Side-chain swaps in an antibody Fv against archaeal thioredoxin

Target, an archaeal thioredoxin: MADAESGTLETMRPNPAWDADSYADAVETLSEEGLVFRIWGGDWCKDCRNQLPDFGAALRAAEVPEDRIHHHPVEKEEDGSKTGPLVEEYDIELIPTVVVERDGEEVARFVEEARVSIAVYLADELRS

Starting Fv, numbered sequentially along each chain: VH: QVQLQESGAEVMKPGASVKISCKATGYTYISRLIEWMKQRPGGGLEYIGEIDSYDGETYYNEKFKGKATFTADTSSNTAYMQLSSLTSEDSAVYYCARDFDDDEYWGQGTTLTVSS VL: DIELTQSPATLSVTPGDSVSLSCRASQSISDYLHWYQQKSHEPPRLLIKYTKYKESGIPSRFSGSGSGTDFTLSINSVETEDFGMYFCGQVYTKSITFGGGTKLEIK

The two are predicted to dock like this:
């Protein structure tokens, strides 16, 4: 049973224009059997709208099963603080944040933005 | 605590050029996209364009191509907009805006007056 | 360019009144509509992004709704600090455009 209480991130809906062939190495790395992807974000978030559709497309191209992709929508309170599922447990301060787990252990983490896309960043982290 | 400080008011003659600065202060963090807007007397807002301070990529609204040029200096957390070949149509208040932690911040505005 | 038409041009109200401001797009912009407030002698301030999501520190009396071409900013029980100009802006395309504004003034 998925963690469905908080719903899904519309921003994770795959960008249909994403070119998987240009990112074949990243897609192959992300296709490792058993990886679990946890995504904290918000449909109100500009960085999420700019980055998560491409990441969703990368996960689809890697054929990651839906039961290994967990969406954790975050709400922004009036005082600017963020609340949501597992935010405190995973120490989530900025979004989008993507955590990759292998056998229940965190093995990579992307926070907010980087020089490269989320998929490339995480693939590089996983290879190191 | 994040603050965008724009350069001071300018009075310029037609045909001159001016460079307006936008400095992020109060944090050492460098936000990536800087947006520029124009507001003429009477209140209308126009989007000029944006610069990605990370790789220097720019977008200019078609109306401002050839008029505005964006640059950024990441070492000083400062973005610049140069306006060339000034005319009275360029008299306005110019704003920069940047996002931090999913909130949008605007500078205080730079008033430009172009008169002979 | 996507045109945004705001109405009415001016709203004259008494503090405590509830109001709705309209923004209409010349073509569908999905939910890519922002609302800005600008008080006298101040820069614009983003209030609501993507139709309905409030920025930090925006009071609960502000809310946004709509989709496609028709959008509404609602203010329940206007406070004295709410008077000023309100603009909508679309971010559906890189060619960002703004509405002409609605002035909210004291009756």
């Amino acid at each position: 049973m998925a963690d469905a209480e908080s719903g899904t991130l519309e921003t994770m809906r795959p960008n249909p224009a994403w070119d998987a062939d240009s990112y074949a190495d990243a897609v192959e790395t992300l296709s490792e059997e058993g990886l679990v992807f946890r995504i904290w974000g918000g449909d109100w978030c500009k960085d999420c709208r700019n980055q998560l559709p491409d990441f969703g497309a990368a996960l689809r191209a890697a054929e990651v099963p839906e039961d290994r992709i967990h969406h954790h929508p975050v709400e922004k309170e009036e005082d600017g603080s963020k609340t949501g599922p597992l935010v405190e447990e995973y120490d989530i301060e900025l979004i989008p944040t993507v955590v990759v787990e292998r056998d229940g252990e965190e093995v990579a983490r992307f926070v907010e933005e980087a020089r490269v896309s989320i998929a490339v960043y995480l693939a590089d982290e996983l290879r190191s | 605590q994040v603050q965008l400080q724009e350069s001071g008011a300018e009075v310029m003659k037609p045909g001159a050029s001016v460079k307006i600065s936008c400095k992020a202060t109060g944090y050492t963090y460098i936000s990536r996209l800087i947006e520029w807007m124009k507001q003429r007397p009477g209140g209308g807002l126009e989007y000029i364009g944006e610069i990605d301070s990370y790789d220097g990529e720019t977008y200019y609204n078609e109306k401002f191509k050839g008029k505005a040029t964006f640059t950024a200096d990441t070492s000083s957390n400062t973005a610049y907009m140069q306006l060339s070949s000034l005319t009275s149509e360029d008299s306005a208040v110019y704003y920069c805006a940047r996002d931090f932690d999913d909130d949008e911040y605007w500078g205080q505005g730079t008033t430009l007056t172009v008169s002979s | 360019d996507i045109e945004l038409t705001q109405s009415p041009a001016t709203l004259s109200v008494t503090p405590g009144d509830s109001v709705s401001l309209s923004c209409r797009a010349s073509q569908s912009i999905s939910d890519y509509l922002h609302w800005y407030q600008q008080k006298s002698h101040e820069p614009p301030r983003l209030l609501i992004k993507y139709t309905k999501y409030k920025e930090s520190g925006i009071p609960s009396r502000f809310s946004g709704s709509g989709s496609g071409t028709d959008f509404t900013l609602s203010i329940n029980s206007v406070e004295t600090e709410d008077f000023g100009m309100y603009f909508c802006g679309q971010v559906y395309t890189k060619s960002i455009t703004f509405g002409g504004g609605t002035k909210l003034e004291i009756k």

All structures and binding effects here come from computation, not measurement.

Once heavy-chain Tyr29→Phe/Asp103→Gly is made, the predicted interaction with the target is badly undermined. In the baseline, the best design so far, Tyr29 of CDR-H1 only grazes target Glu112, while Asp103 of CDR-H3 forms a salt bridge with target Lys76. The mutant cannot be placed reliably on the target. Losing the salt bridge is a plausible cause, but the swaps are not tested separately.

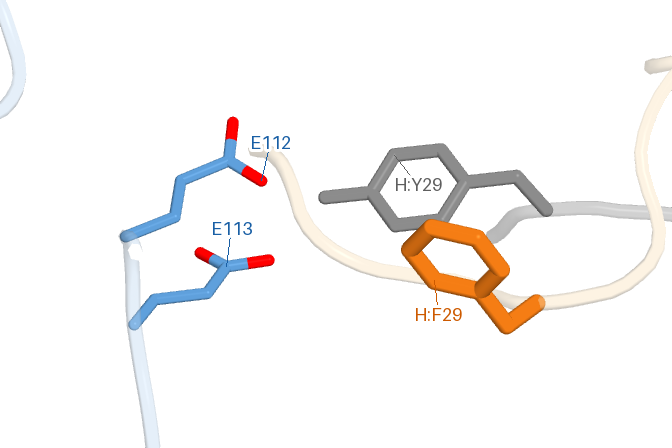
Heavy-chain Tyr29→Phe laid onto the baseline pose near target Glu112 and Glu113, with the old side chain gray, the new one orange and target residues blue. These views use one predicted model apiece and draw its polar contacts as dashes; a bond that most other predictions lack is treated as absent in the text.

In a word, the prediction for light-chain Lys49→Trp/Ser56→Asp is worse, and by a wide margin. Framework Lys49 lies against target Trp44, despite the like charge of target Lys76 nearby, and Ser56 of CDR-L2 brushes target Lys76, Glu78 and Gly80. No dependable binding mode emerges. A bulky indole may crowd Trp44, or the new carboxylate may repel Glu78.

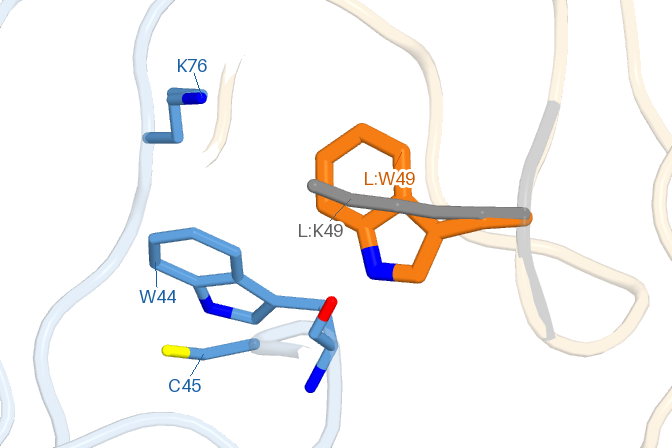
Light-chain Lys49→Trp laid onto the baseline pose beside target Trp44 and Lys76.

For heavy-chain Asp102→His, computed binding shows a loss relative to the baseline. This CDR-H3 aspartate rests on target Trp44, makes a backbone hydrogen bond to target Lys76 and pairs with target Lys82, though it sits near target Asp47. The mutant's placement is uncertain. Histidine would ease the repulsion from Asp47, but giving up the salt bridge and adding bulk apparently cost more.

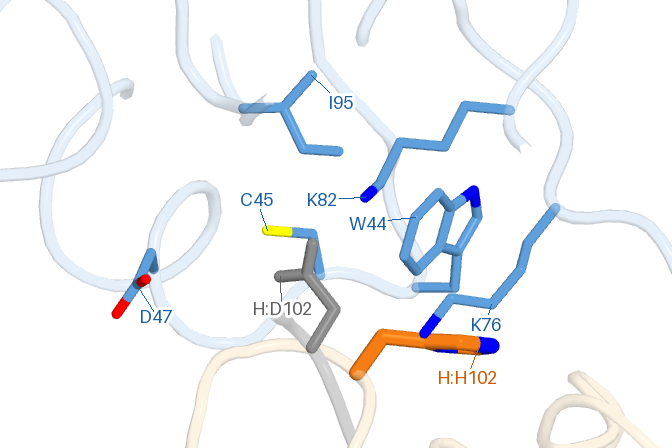
Heavy-chain Asp102→His laid onto the baseline pose among target Trp44, Asp47, Lys76 and Lys82.

Predicted binding strength for light-chain Tyr50→Asn seems far lower than for the baseline. The CDR-L2 tyrosine lies against target Trp44, Lys46 and Arg49, where an aromatic face suits both the indole and the long basic side chains. A small amide probably cannot cover that surface, and the mutant has no trustworthy pose.

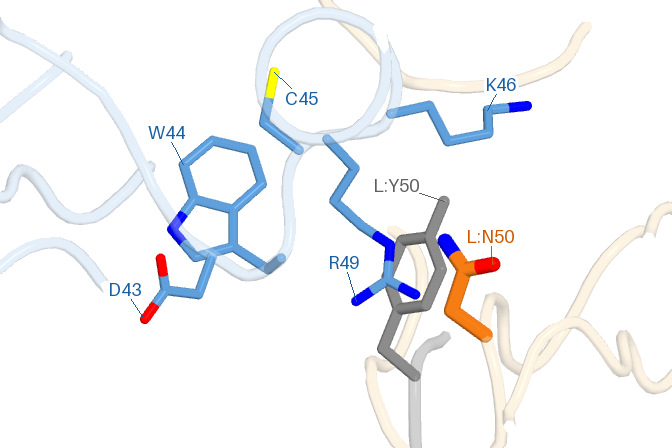
Light-chain Tyr50→Asn with target Trp44, Lys46 and Arg49.

With light-chain Asp31→Gly/Tyr53→Asn in place, the modelled interaction is severely weakened. Asp31 of CDR-L1 forms a salt bridge with target Arg49, and Tyr53 of CDR-L2 leans on target Trp44. The charge and the ring go together, so either could account for the mutant's failure to dock convincingly.

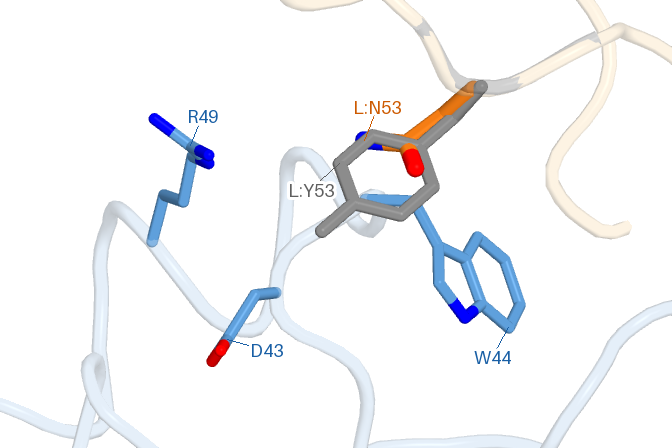
Light-chain Tyr53→Asn laid onto the baseline pose near target Asp43, Trp44 and Arg49.

If I had to sum up the prediction for light-chain Tyr50→Asp, it would be much worse. A carboxylate could in principle pair with target Lys46 or Arg49, yet no reliable pose appears. As with asparagine, the likely problem is the missing ring against those residues and target Trp44.

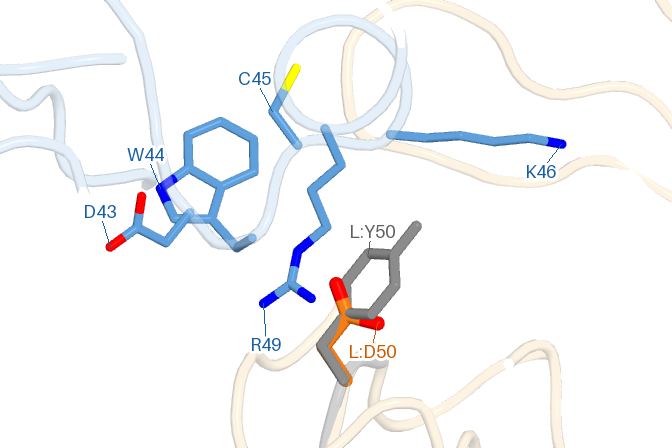
Light-chain Tyr50→Asp laid onto the baseline pose beside target Trp44, Lys46 and Arg49.

The light-chain Asp31→Ser/Tyr53→Ser mutant shows a large loss in computed binding. Its position on the target is again unresolved. Serine can hydrogen-bond, but it offers neither a charge for target Arg49 nor a broad face for target Trp44.

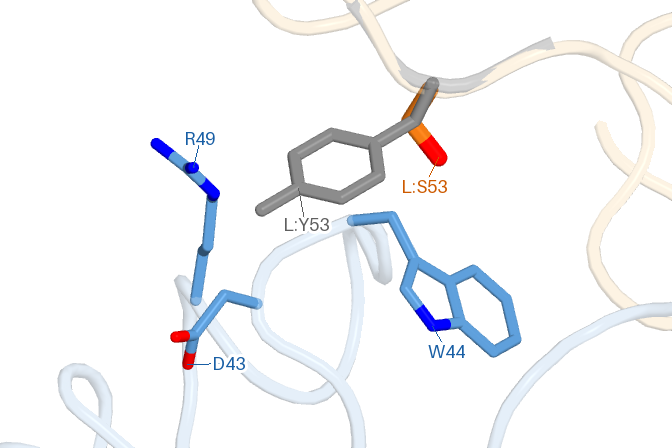
Light-chain Tyr53→Ser laid onto the baseline pose near target Asp43, Trp44 and Arg49.

Binding for heavy-chain Asp102→Phe is expected to be far weaker than for the baseline. Phenylalanine might seem a good neighbor for target Trp44, but the mutant finds no convincing orientation. Together with the histidine result, this suggests that the spot beside target Lys76 and Lys82 prefers a small acid to a ring.

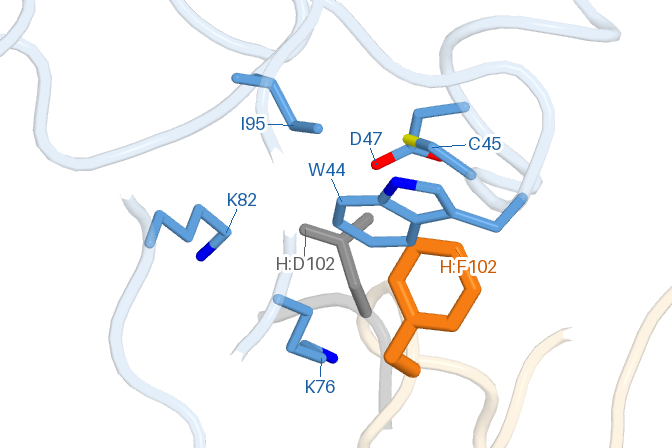
Heavy-chain Asp102→Phe laid onto the baseline pose among target Trp44, Asp47, Lys76 and Lys82.

After light-chain Ser56→Tyr, the predicted interaction stays about where it was. Where serine made only glancing contact, tyrosine lies along target Glu78, Asp79 and Gly80 and hydrogen-bonds to the Glu78 backbone. Elsewhere, heavy-chain Tyr29 gains a hydrogen bond to target Glu112, and heavy-chain Tyr54 loses one to target Arg115. The added contact brings no net benefit, and the starting design remains the baseline.

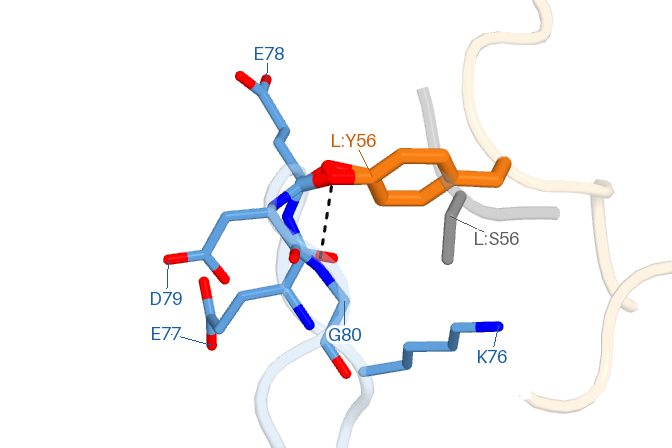
Light-chain Ser56→Tyr alongside target Glu78, Asp79 and Gly80.

The computed verdict on light-chain Asp31→Ile is much worse. Isoleucine cannot keep the salt bridge with target Arg49, and the mutant lacks a credible pose. This swap isolates position 31, and the need for an acid there would fit the glycine and serine mutants too.

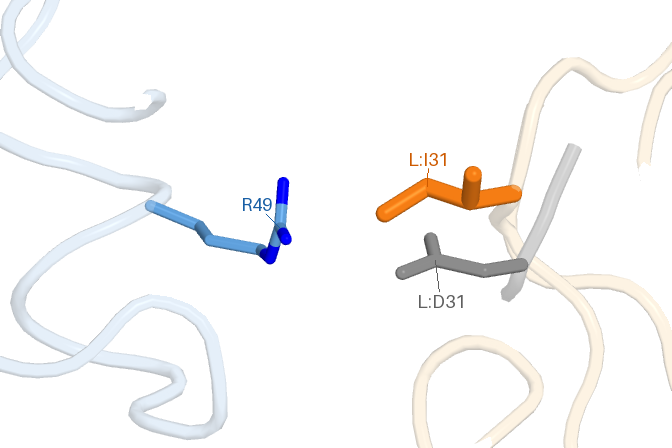
Light-chain Asp31→Ile next to target Arg49.

For heavy-chain Arg32→Met/light-chain Tyr50→Trp, modelled binding shows a loss against the baseline. Arg32 of CDR-H1 rests on target Glu113 and hydrogen-bonds to the backbone of target Ala114, whereas methionine only skims target Glu113 and Arg115. Tryptophan keeps the tyrosine's contacts with target Trp44, Lys46 and Arg49 and adds Cys45. The contacts point toward the lost arginine, though neither swap is tested alone.

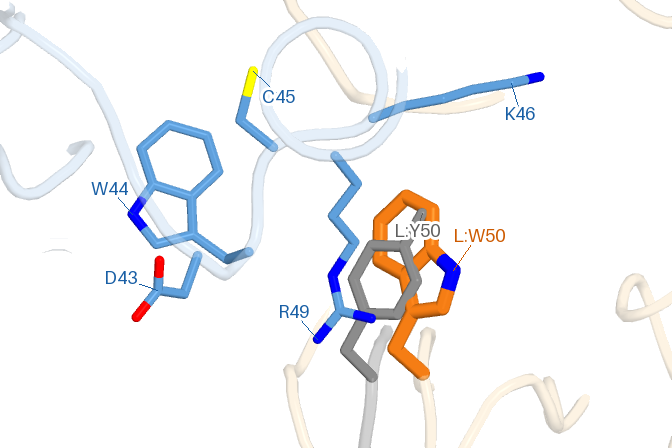
Light-chain Tyr50→Trp with target Trp44, Cys45, Lys46 and Arg49.

Predicted binding strength for heavy-chain Tyr54→Phe seems higher than for the baseline. The CDR-H2 ring still lies against target Arg115, but the hydrogen bond to it goes with the hydroxyl. The contacts do not explain the gain, although the ring is evidently enough here. This mutant becomes the baseline.

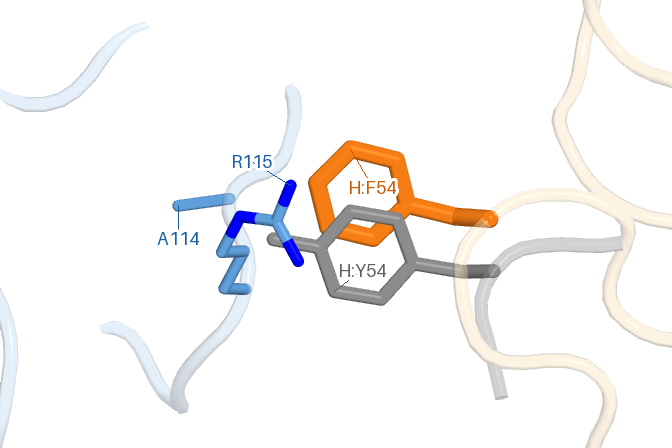
Heavy-chain Tyr54→Phe beside target Ala114 and Arg115.

Once heavy-chain Tyr29→Arg/Leu33→Glu is made, the predicted interaction is strengthened. In the current baseline Tyr29 rests on target Leu94. Arginine keeps that contact and adds a salt bridge to target Glu112, although it comes near target Lys82. Also in CDR-H1, Leu33 had just brushed target Lys46, and its replacement sits near the like-charged target Glu113. The salt bridge with Lys82 passes from heavy-chain Asp101 to Asp102, which also settles against target Lys76, and heavy-chain Arg32 loses its hydrogen bond to target Ala114. The new Glu112 pairing may help, but the gain belongs to the swaps jointly, and both are carried forward.

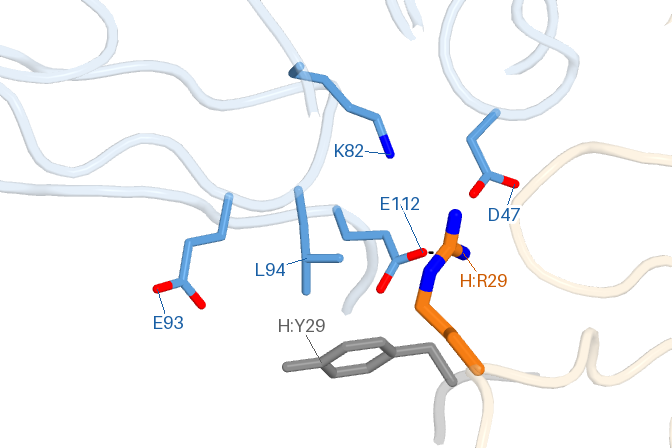
Heavy-chain Tyr29→Arg among target Lys82, Leu94 and Glu112.

In a word, heavy-chain Arg29→Lys/Asp103→Tyr is predicted to be worse. Lysine still pairs with target Glu112 but leaves target Leu94, and tyrosine trades the salt bridge with target Lys76 for a faint touch. Other heavy-chain contacts reshuffle: Glu35 replaces Asp99 at target Lys46, Asp101 replaces Asp102 at target Lys82, and Asp102 moves from lying against target Lys76 to target Cys45. Either swap could be responsible, though both mutants lacking Asp103 fare poorly.

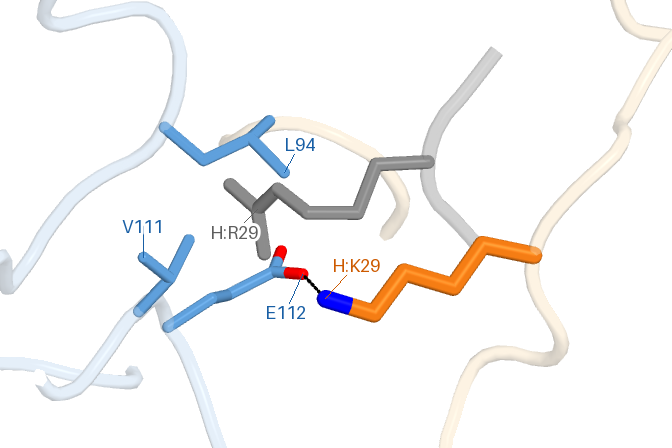
Heavy-chain Arg29→Lys near target Leu94 and Glu112, with the old binder laid onto the new pose.

For light-chain Tyr50→Asp on the current baseline, computed binding shows a large loss. This time the aspartate does form a salt bridge with target Arg49, but contact with target Trp44 disappears and the pose shifts. Heavy-chain Arg29 and Arg32 pick up hydrogen bonds around target Val111 and Glu113, while the Arg32 salt bridge with Glu113 breaks and heavy-chain Asp102 loses its side-chain hold on target Lys76 and Lys82. A new charge pair appears to be a poor trade for the ring.

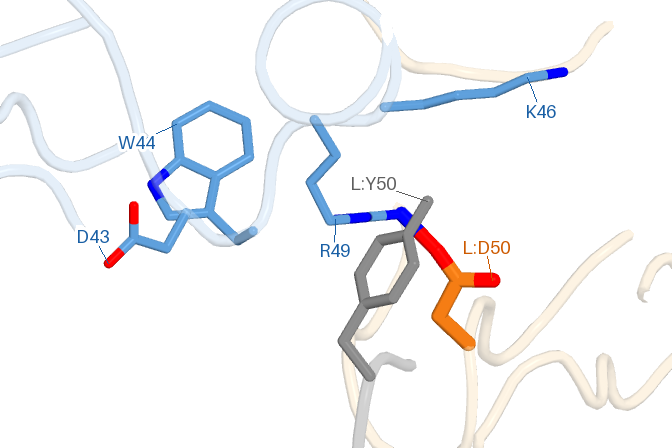
Light-chain Tyr50→Asp with target Trp44, Lys46 and Arg49.

Binding for the reversion heavy-chain Glu33→Leu is expected to be weaker than for the baseline. Leucine removes the like charge near target Glu113 and makes no lasting target contact. Glutamate therefore contributes when heavy-chain Arg29 is present, for reasons the contacts do not reveal.

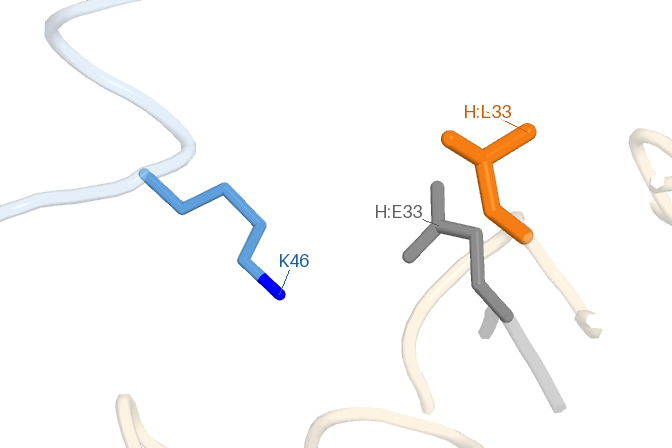
Heavy-chain Glu33→Leu near target Lys46.

With light-chain Ser95→Pro made, the predicted interaction is essentially preserved. Neither residue at this CDR-L3 position touches the target consistently, which fits the neutral result. The swap is not kept.

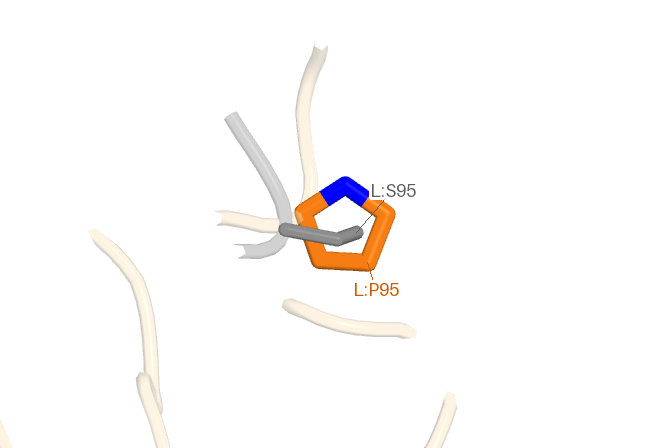
Light-chain Ser95→Pro, with no target residue close enough to be drawn.

The best design overall carries heavy-chain Tyr29→Arg/Leu33→Glu/Tyr54→Phe. It is predicted to bind far better than the start, with moderate confidence in its interface.

Final Fv: VH: QVQLQESGAEVMKPGASVKISCKATGYTRISREIEWMKQRPGGGLEYIGEIDSFDGETYYNEKFKGKATFTADTSSNTAYMQLSSLTSEDSAVYYCARDFDDDEYWGQGTTLTVSS VL: DIELTQSPATLSVTPGDSVSLSCRASQSISDYLHWYQQKSHEPPRLLIKYTKYKESGIPSRFSGSGSGTDFTLSINSVETEDFGMYFCGQVYTKSITFGGGTKLEIK

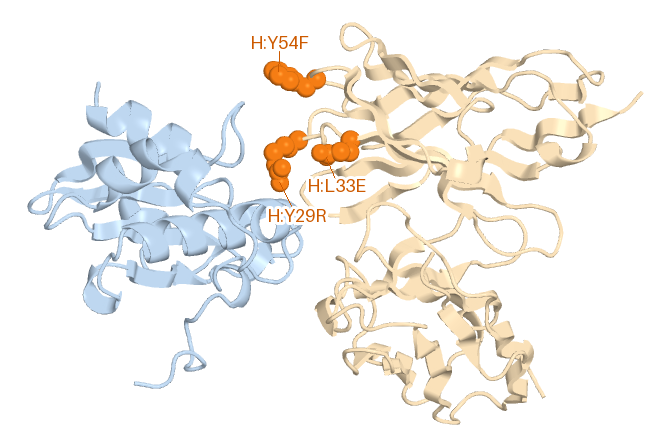
The final complex, with the target pale blue, the binder pale orange and the side chains that differ from the start as orange spheres.

The predictions favor a binder that surrounds target Trp44 and matches the charges around it. Light-chain Tyr50, Tyr53 and Lys49 cover that tryptophan, and the evidence for an aromatic ring is clearest at position 50. The target's basic residues call for acids: light-chain Asp31 for Arg49, heavy-chain Asp102 for Lys82, heavy-chain Asp103 for Lys76 and, though never swapped, heavy-chain Asp99 for Lys46. At target Glu112 and Glu113, the preferred arrangement has arginines at heavy-chain 29 and 32 together with glutamate at 33, and a plain phenyl ring at heavy-chain 54 suits target Arg115.

The predictions disfavor small polar residues at light-chain 50, rings at heavy-chain 102 and removal of the acid at light-chain 31. Tyrosine at light-chain 56 and proline at light-chain 95 are tolerated but add nothing.